# Substitutions in a minibinder against Pseudomonas SmpA

The target, the Pseudomonas cell envelope protein SmpA: MNIPLLALLVGFSTVAGCTSYAEIYRDQPLFANVENGMSKDQVQQIGGKPLSISERTVEPGSCFDYLLTQAEHKHTYSVSFDSYGKVDHTGFMTCAEWSHAQKKAREPSSGGGGGGY

The starting design, a minibinder of 78 residues: GLSEEELEELYEEVIDVLMEFYEENKDSFRDEMDMYLAFQEEVYKYLESKGYSDQELLQFVQHYFMFDMMEEVERRLQ

Predicted structure:
């Protein structure tokens, strides 16, 4: 029996957990370092110029769209700001998708629909 | 950027890609959020493989919401 080989197999089989995007992008500066309450300037110092900036439609504020690249993987990432210019949400989605999810969450009959987004 | 006609053609291509991806992987998703994120990754891989720029990729996914595309995939597959 080869203990090092068995440990590798167990390790690989557990990598496919429910946080696989977090594992892929864990070293991307925006995912790793942006926290709620940060200013727009702090976020741009971390991740650079956003690909798109939009005004929020459900609540006052603004939202930055980014594309994260890790090796061969690419994904949208949004950083949303309240009316005080402070981060209140980040996620692997576009600003438009975040606004849609917020609109859906406020509807009385949408509690189970679309997985909350 | 992409014209409306180009976006509509690309939408149909992407829906076909997602239908195949869903059929191949539907028993592997742990929950709906896991499937949503996997679908987004598959869309981005396809668009990049076709040579679309980052701006064109963003234009497409801002125009067609991922949840709406997931619903359409489910509707076509019944």

The site centres on target strands bearing L51, D65, L67 and H73 to T76, with Y21 and E97 on nearby helices. The binder meets it mainly through helices 2 and 3. All structures and outcomes here are computed, and none has been confirmed by experiment. Each variant is made from the running best, initially the starting design, and compared with it.

## Variant 1: A38I

Problem: What does a larger, branched side chain do at position 38 in helix 2?

Solution: A38I ranks about the same and is not kept. A38 has no steady target contact, and I38, in a shifted pose, only grazes target Y21, so the added bulk probably buries little surface.

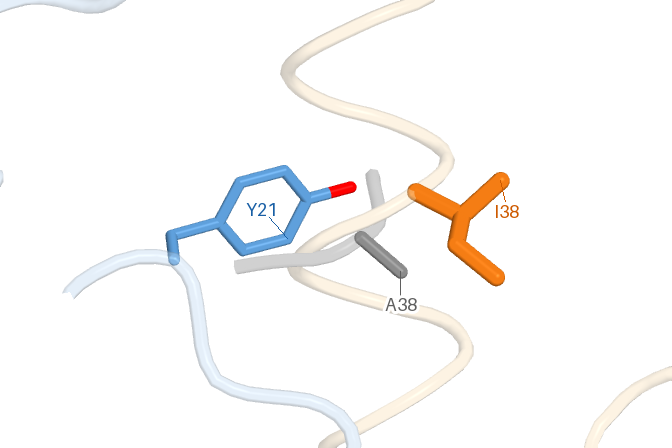
A38I beside target Y21, with the old side chain gray, the new one orange and the target blue. Dashes in these pictures mark polar contacts in a single prediction; the text goes by what most predictions agree on, which may be fewer bonds.

## Variant 2: Q40Y and D54L

Problem: How does the binder fare with tyrosine at 40 in helix 2 and leucine at 54 in helix 3?

Solution: The pair ranks worse and is dropped. Beforehand, Q40 rests against target H75 and hydrogen-bonds to it, while D54 touches target L67 and forms a salt bridge with K74. Leucine cannot form that bridge, but the variant cannot be placed reliably on the target, leaving its contacts and the cause uncertain.

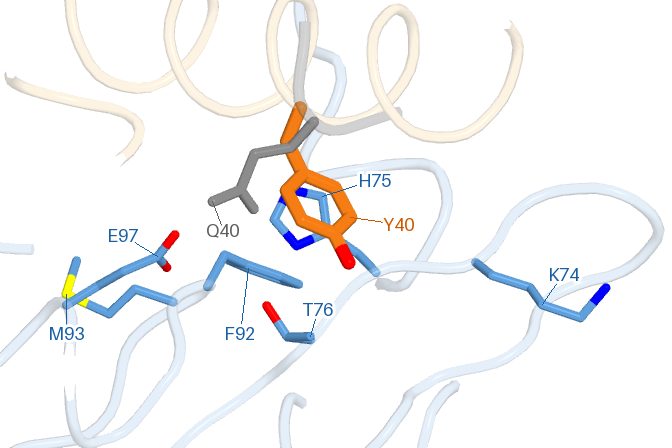
Q40Y with target K74, H75, T76 and F92.

## Variant 3: A38S and Y44Q

Problem: What follows when helix 2 takes serine at 38 and glutamine at 44?

Solution: Predicted affinity decreases, so the starting design stands. Y44 lies against target K74 and H75 and hydrogen-bonds to T76, whereas Q44 keeps only K74. As the pose shifts, S38 gains a backbone hydrogen bond to target Y21, and binder L37 reaches target H75. Losing the ring may outweigh these gains, though neither substitution is isolated.

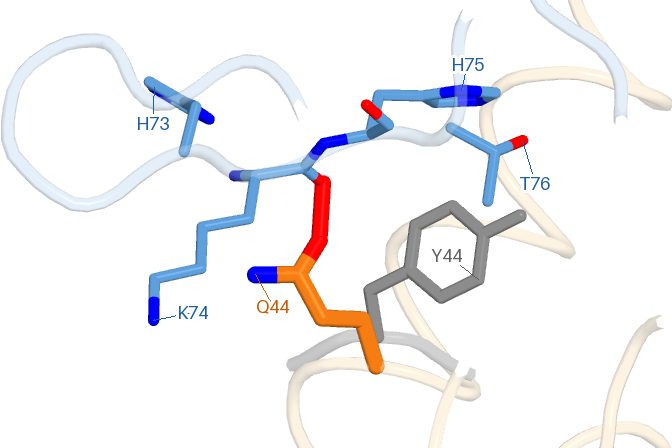
Y44Q with target H73, K74, H75 and T76.

## Variant 4: E41D and F65S

Problem: What comes of a shorter acid at 41 in helix 2 and serine at loop position 65?

Solution: This variant ranks better and becomes the running best. E41 only hydrogen-bonds to target H73. In a shifted pose, D41 keeps that bond, adds one to the K74 backbone and nestles against Y21, H73 and H75.

S65 merely brushes target E97, giving up the packing of F65 on A96, E97 and H100, but binder Y36 now meets target F92, M93 and E97. Either substitution could be helping helix 2 settle closer.

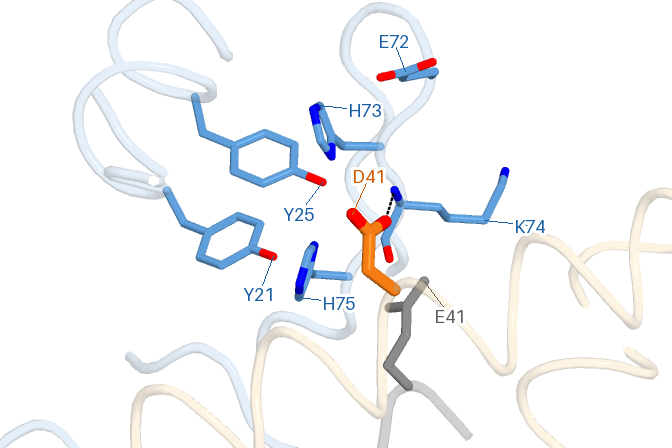
E41D with target Y21, H73, K74 and H75.

## Variant 5: Q40M and M66L

Problem: How do methionine at 40 in helix 2 and leucine at 66 in helix 4 compare with the running best?

Solution: They rank worse, and neither is kept. M40 still leans on target H75 but lacks the hydrogen bonds of Q40 to T76. Position 66 retains its backbone bond to target E97. The pose moves, trading other contacts: binder Y36 gains target H75, for example, while L37 and D41 lose interactions with it. The missing polar bonds may contribute.

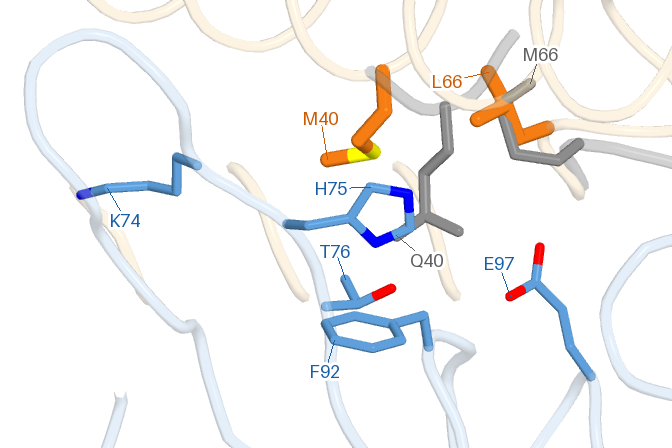
Q40M and M66L with target H75, T76 and E97.

## Variant 6: A38K and Q40L

Problem: What happens with lysine at 38 and leucine at 40, both in helix 2?

Solution: Predicted affinity increases, and both carry forward. The substituted residues hardly explain it: K38 loses the faint touch of A38 on target Y21, and L40 keeps H75 but forfeits the T76 hydrogen bonds.

The gain may come from the altered pose. Binder D31 now bonds to the backbone of target T19, and binder M33 lies against T19 and Y21, although binder Y36 lets go of target F92, M93 and E97.

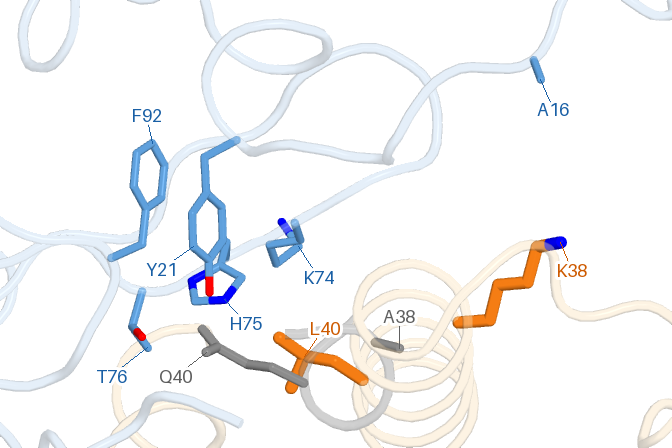
Q40L and A38K with target Y21, H75 and T76.

## Variant 7: Y36S and F67Y

Problem: What is the effect of serine at 36 in helix 2 together with tyrosine at 67 in helix 4?

Solution: The variant ranks worse and is set aside. Y36 packs against and hydrogen-bonds to target H75, and F67 touches target Y117, but neither replacement holds a steady contact. Binder D31 also loses its bond to the target T19 backbone, while binder L37 gains target I24. Either lost aromatic contact could be responsible.

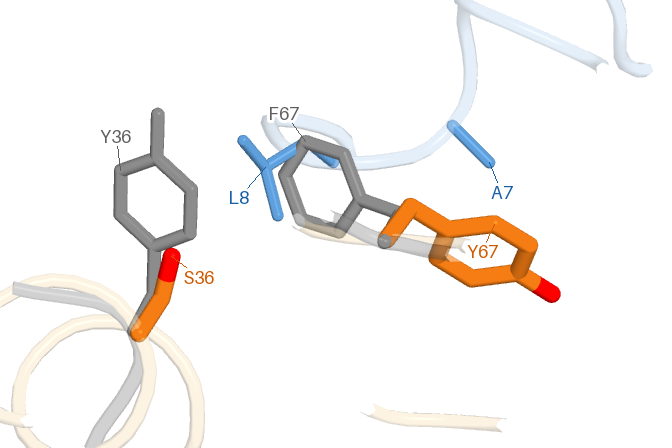
F67Y and Y36S with target A7 and L8, the old binder laid onto the new pose.

## Variant 8: Y44F

Problem: What does removing the hydroxyl from the ring at 44 in helix 2 do?

Solution: Y44F ranks better and joins the running best. Both rings sit against target L67 and K74, so the contacts alone do not explain the gain. Leucine and the carbon chain of lysine offer a nonpolar surface, where phenylalanine plausibly avoids the cost of partly burying a hydroxyl.

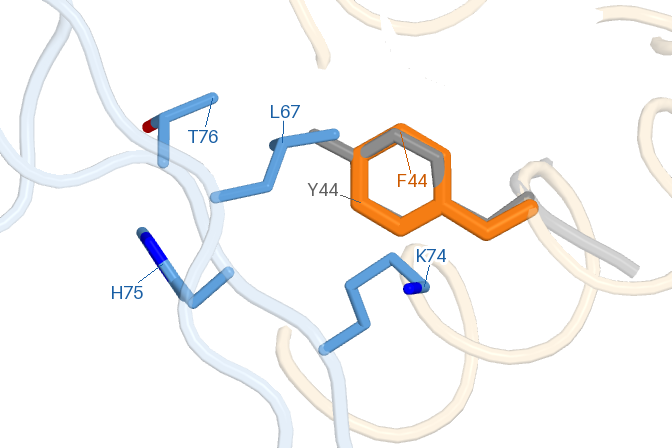
Y44F with target L67, K74, H75 and T76.

## Variant 9: L40Q and D41Y

Problem: How does helix 2 respond to glutamine at 40 beside tyrosine at 41?

Solution: Predicted affinity decreases sharply, and the running best holds. Q40 adds a hydrogen bond to the target H75 contact that L40 makes. Y41 rests on target E72 and H73 but lacks the aspartate's hydrogen bond to H73. The pose shifts, and binder Y36 loses its bond to target H75. The ring may be too bulky, but this pair cannot establish that.

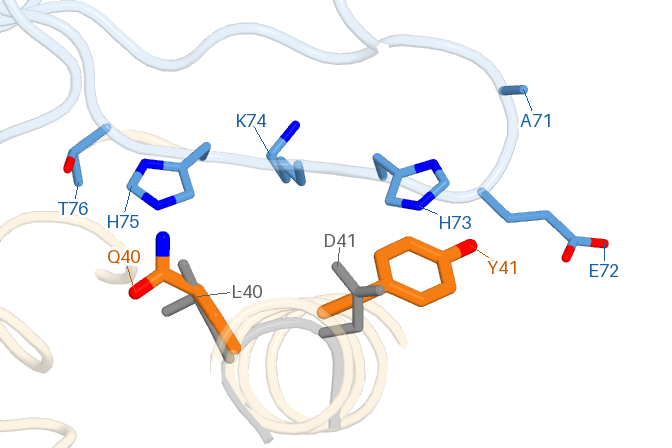
D41Y and L40Q with target E72, H73 and H75.

## Variant 10: D31I and D41S

Problem: What if two aspartates give way, to isoleucine at loop position 31 and serine at 41 in helix 2?

Solution: The pair ranks far worse and is discarded. I31 exchanges hydrogen bonds to target T19 for packing on C18, and S41 loses target H73 without finding another steady partner. In the shifted pose, binder M33 and Y36 also lose interactions. Removing polar anchors at both places probably explains the size of the drop.

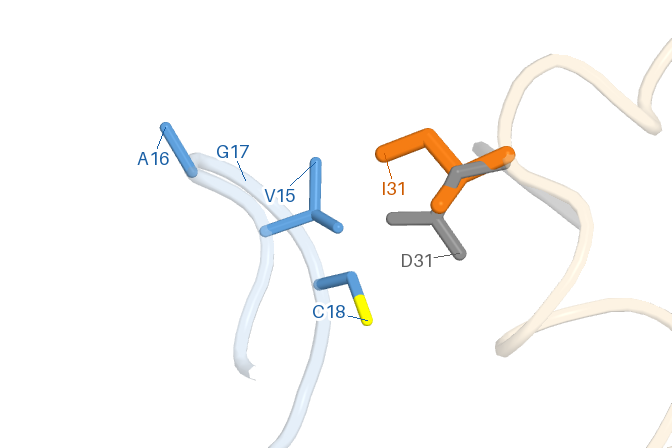
D31I with target V15 to C18, the old binder laid onto the new pose.

## Variant 11: D31A

Problem: What does alanine alone do at loop position 31?

Solution: Predicted affinity decreases, so D31 stays. Alanine has no side-chain oxygens to hydrogen-bond with target T19 and makes no steady contact. The pose moves and binder M33 also leaves T19, suggesting that the aspartate helps hold this region against the target.

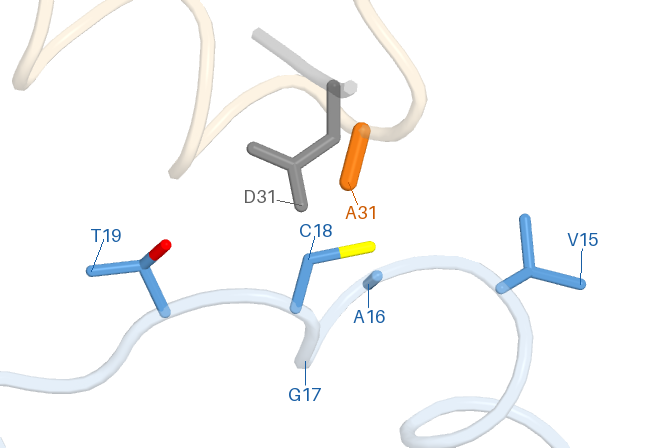
D31A with target V15 to T19.

## Variant 12: F44Y and Q55R

Problem: Where does tyrosine at 44 in helix 2, paired with arginine at 55 in helix 3, rank?

Solution: It ranks worse, and both substitutions are dropped. Y44 keeps target K74 but loses L67. R55 preserves the hydrogen bond to the backbone of target L51 without the packing that Q55 provides. The result agrees with the earlier preference for F44, though R55 may share the cost.

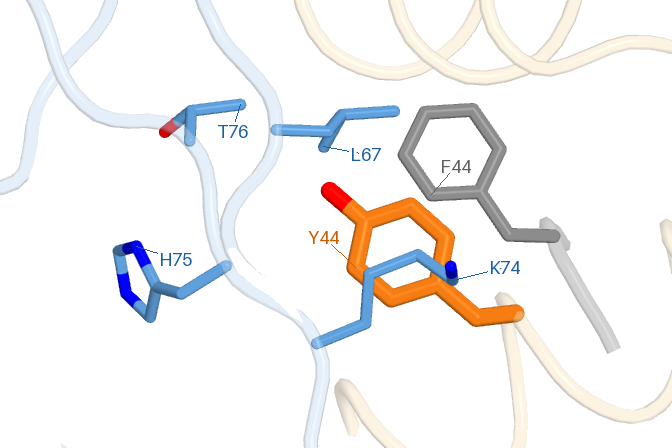
F44Y with target L67, K74, H75 and T76.

## Variant 13: D41N

Problem: What happens when the acid at 41 in helix 2 becomes a neutral amide of similar size?

Solution: Predicted affinity is essentially unchanged, and D41 is retained. N41 hydrogen-bonds to the backbone of target E72 instead of engaging H73, while binder Q55 and L57 lose some packing. A short side chain that can reach a hydrogen-bond partner seems to matter more here than charge.

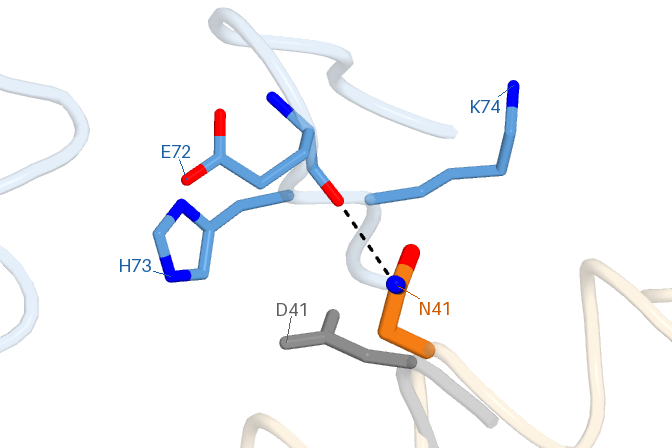
D41N with target E72, H73 and K74.

## Variant 14: L40Q

Problem: What does glutamine at 40 in helix 2 do on its own?

Solution: L40Q ranks better and gives the new running best. Where L40 touches only target H75, Q40 also packs against T76 and hydrogen-bonds to its backbone and side chain, which likely suits this polar stretch of strand. The pose shifts: binder Y36 returns to target M93 and E97, and binder M33 leaves target T19 and Y21.

In hindsight, this points to D41Y as the liability in variant 9, and hints that variant 6 owes its gain to A38K.

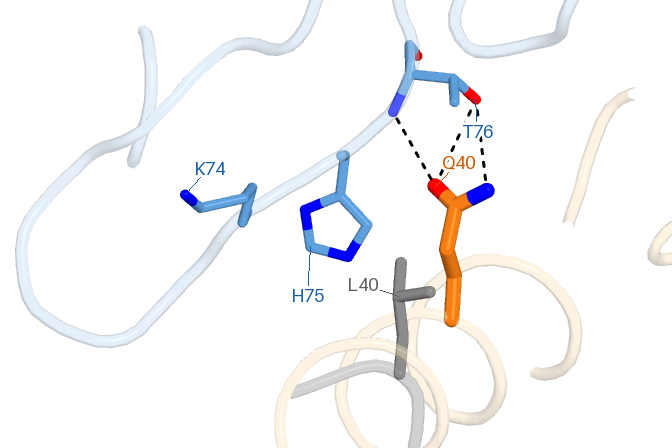
L40Q with target K74, H75 and T76.

## Variant 15: L37M and D41G

Problem: How do methionine at 37 and glycine at 41 affect helix 2?

Solution: The variant ranks worse and is not kept. M37 preserves the packing of L37 on target Y21, H75 and F92, but its backbone bond to H75 disappears. D41 hydrogen-bonds to target Y21, H73, H75 and the K74 backbone, whereas G41 only skims K74. That loss, along with glycine's tendency to loosen helices, probably outweighs the contacts gained elsewhere, though M37 may contribute.

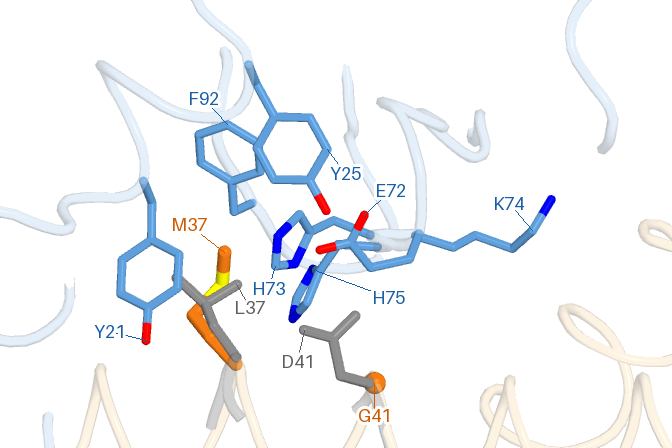
L37M and D41G with target Y21, H73, K74, H75 and F92.

## Variant 16: L37F

Problem: What does an aromatic ring do at 37 in helix 2?

Solution: L37F ranks about level, so L37 remains. Both residues lie against target Y21, H75 and F92 and make a backbone bond to H75. Binder Y36 loses target M93 and binder D41 loses its bond to target Y21, which may offset any benefit from the larger side chain.

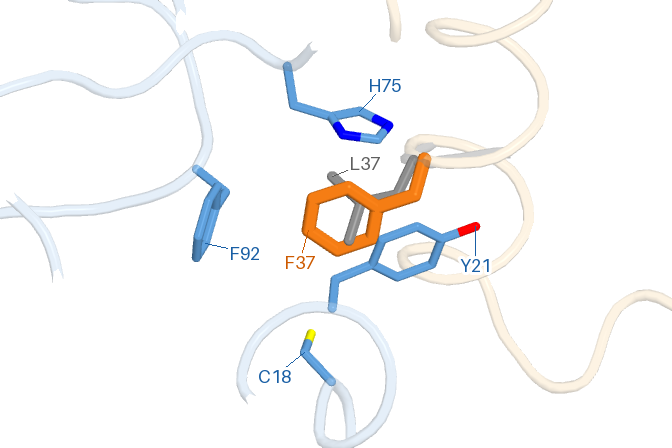
L37F with target C18, Y21, H75 and F92.

## The overall best design

Variant 14 ranks best overall, and far better than the start. It carries A38K, E41D, Y44F and F65S, with glutamine back at 40.

Its sequence: GLSEEELEELYEEVIDVLMEFYEENKDSFRDEMDMYLKFQDEVFKYLESKGYSDQELLQFVQHYSMFDMMEEVERRLQ

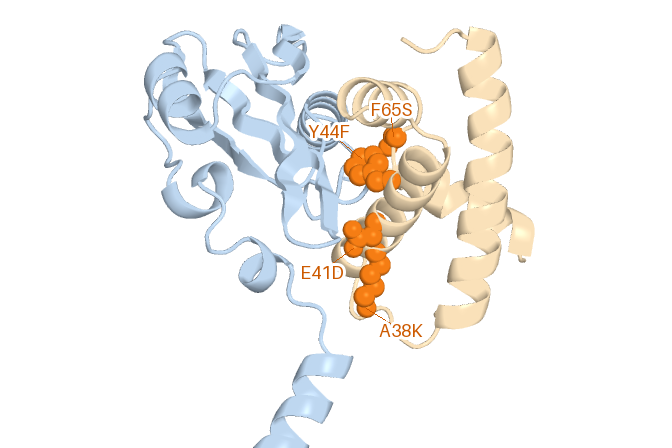
The final complex, with the target pale blue, the binder pale orange and side chains that differ from the start as orange spheres.

## What SmpA wants from a binder

The predictions favor an interface carried by binder helix 2 along target H73 to T76. Position 41 suits a short hydrogen-bonding side chain: aspartate, with asparagine about equal where tried. Glutamine outranks leucine at 40, where it bonds to target T76, and phenylalanine outranks tyrosine at 44, against target L67 and K74. Position 37 accepts leucine or phenylalanine against target Y21, H75 and F92.

Around this core, binder Y36 and F67 supply aromatic packing, E48 and D54 form salt bridges with target K74, and helix 3 covers target L51 and D65. These contacts are not tested singly, and K38 and S65 each arrive as half of a pair, so their separate worth is uncertain.

The predictions disfavor alanine in place of D31, at least in the pose that reaches target T19. On the evidence of paired substitutions, they also argue against tyrosine, serine or glycine at 41, and against removing the rings at 36 and 44.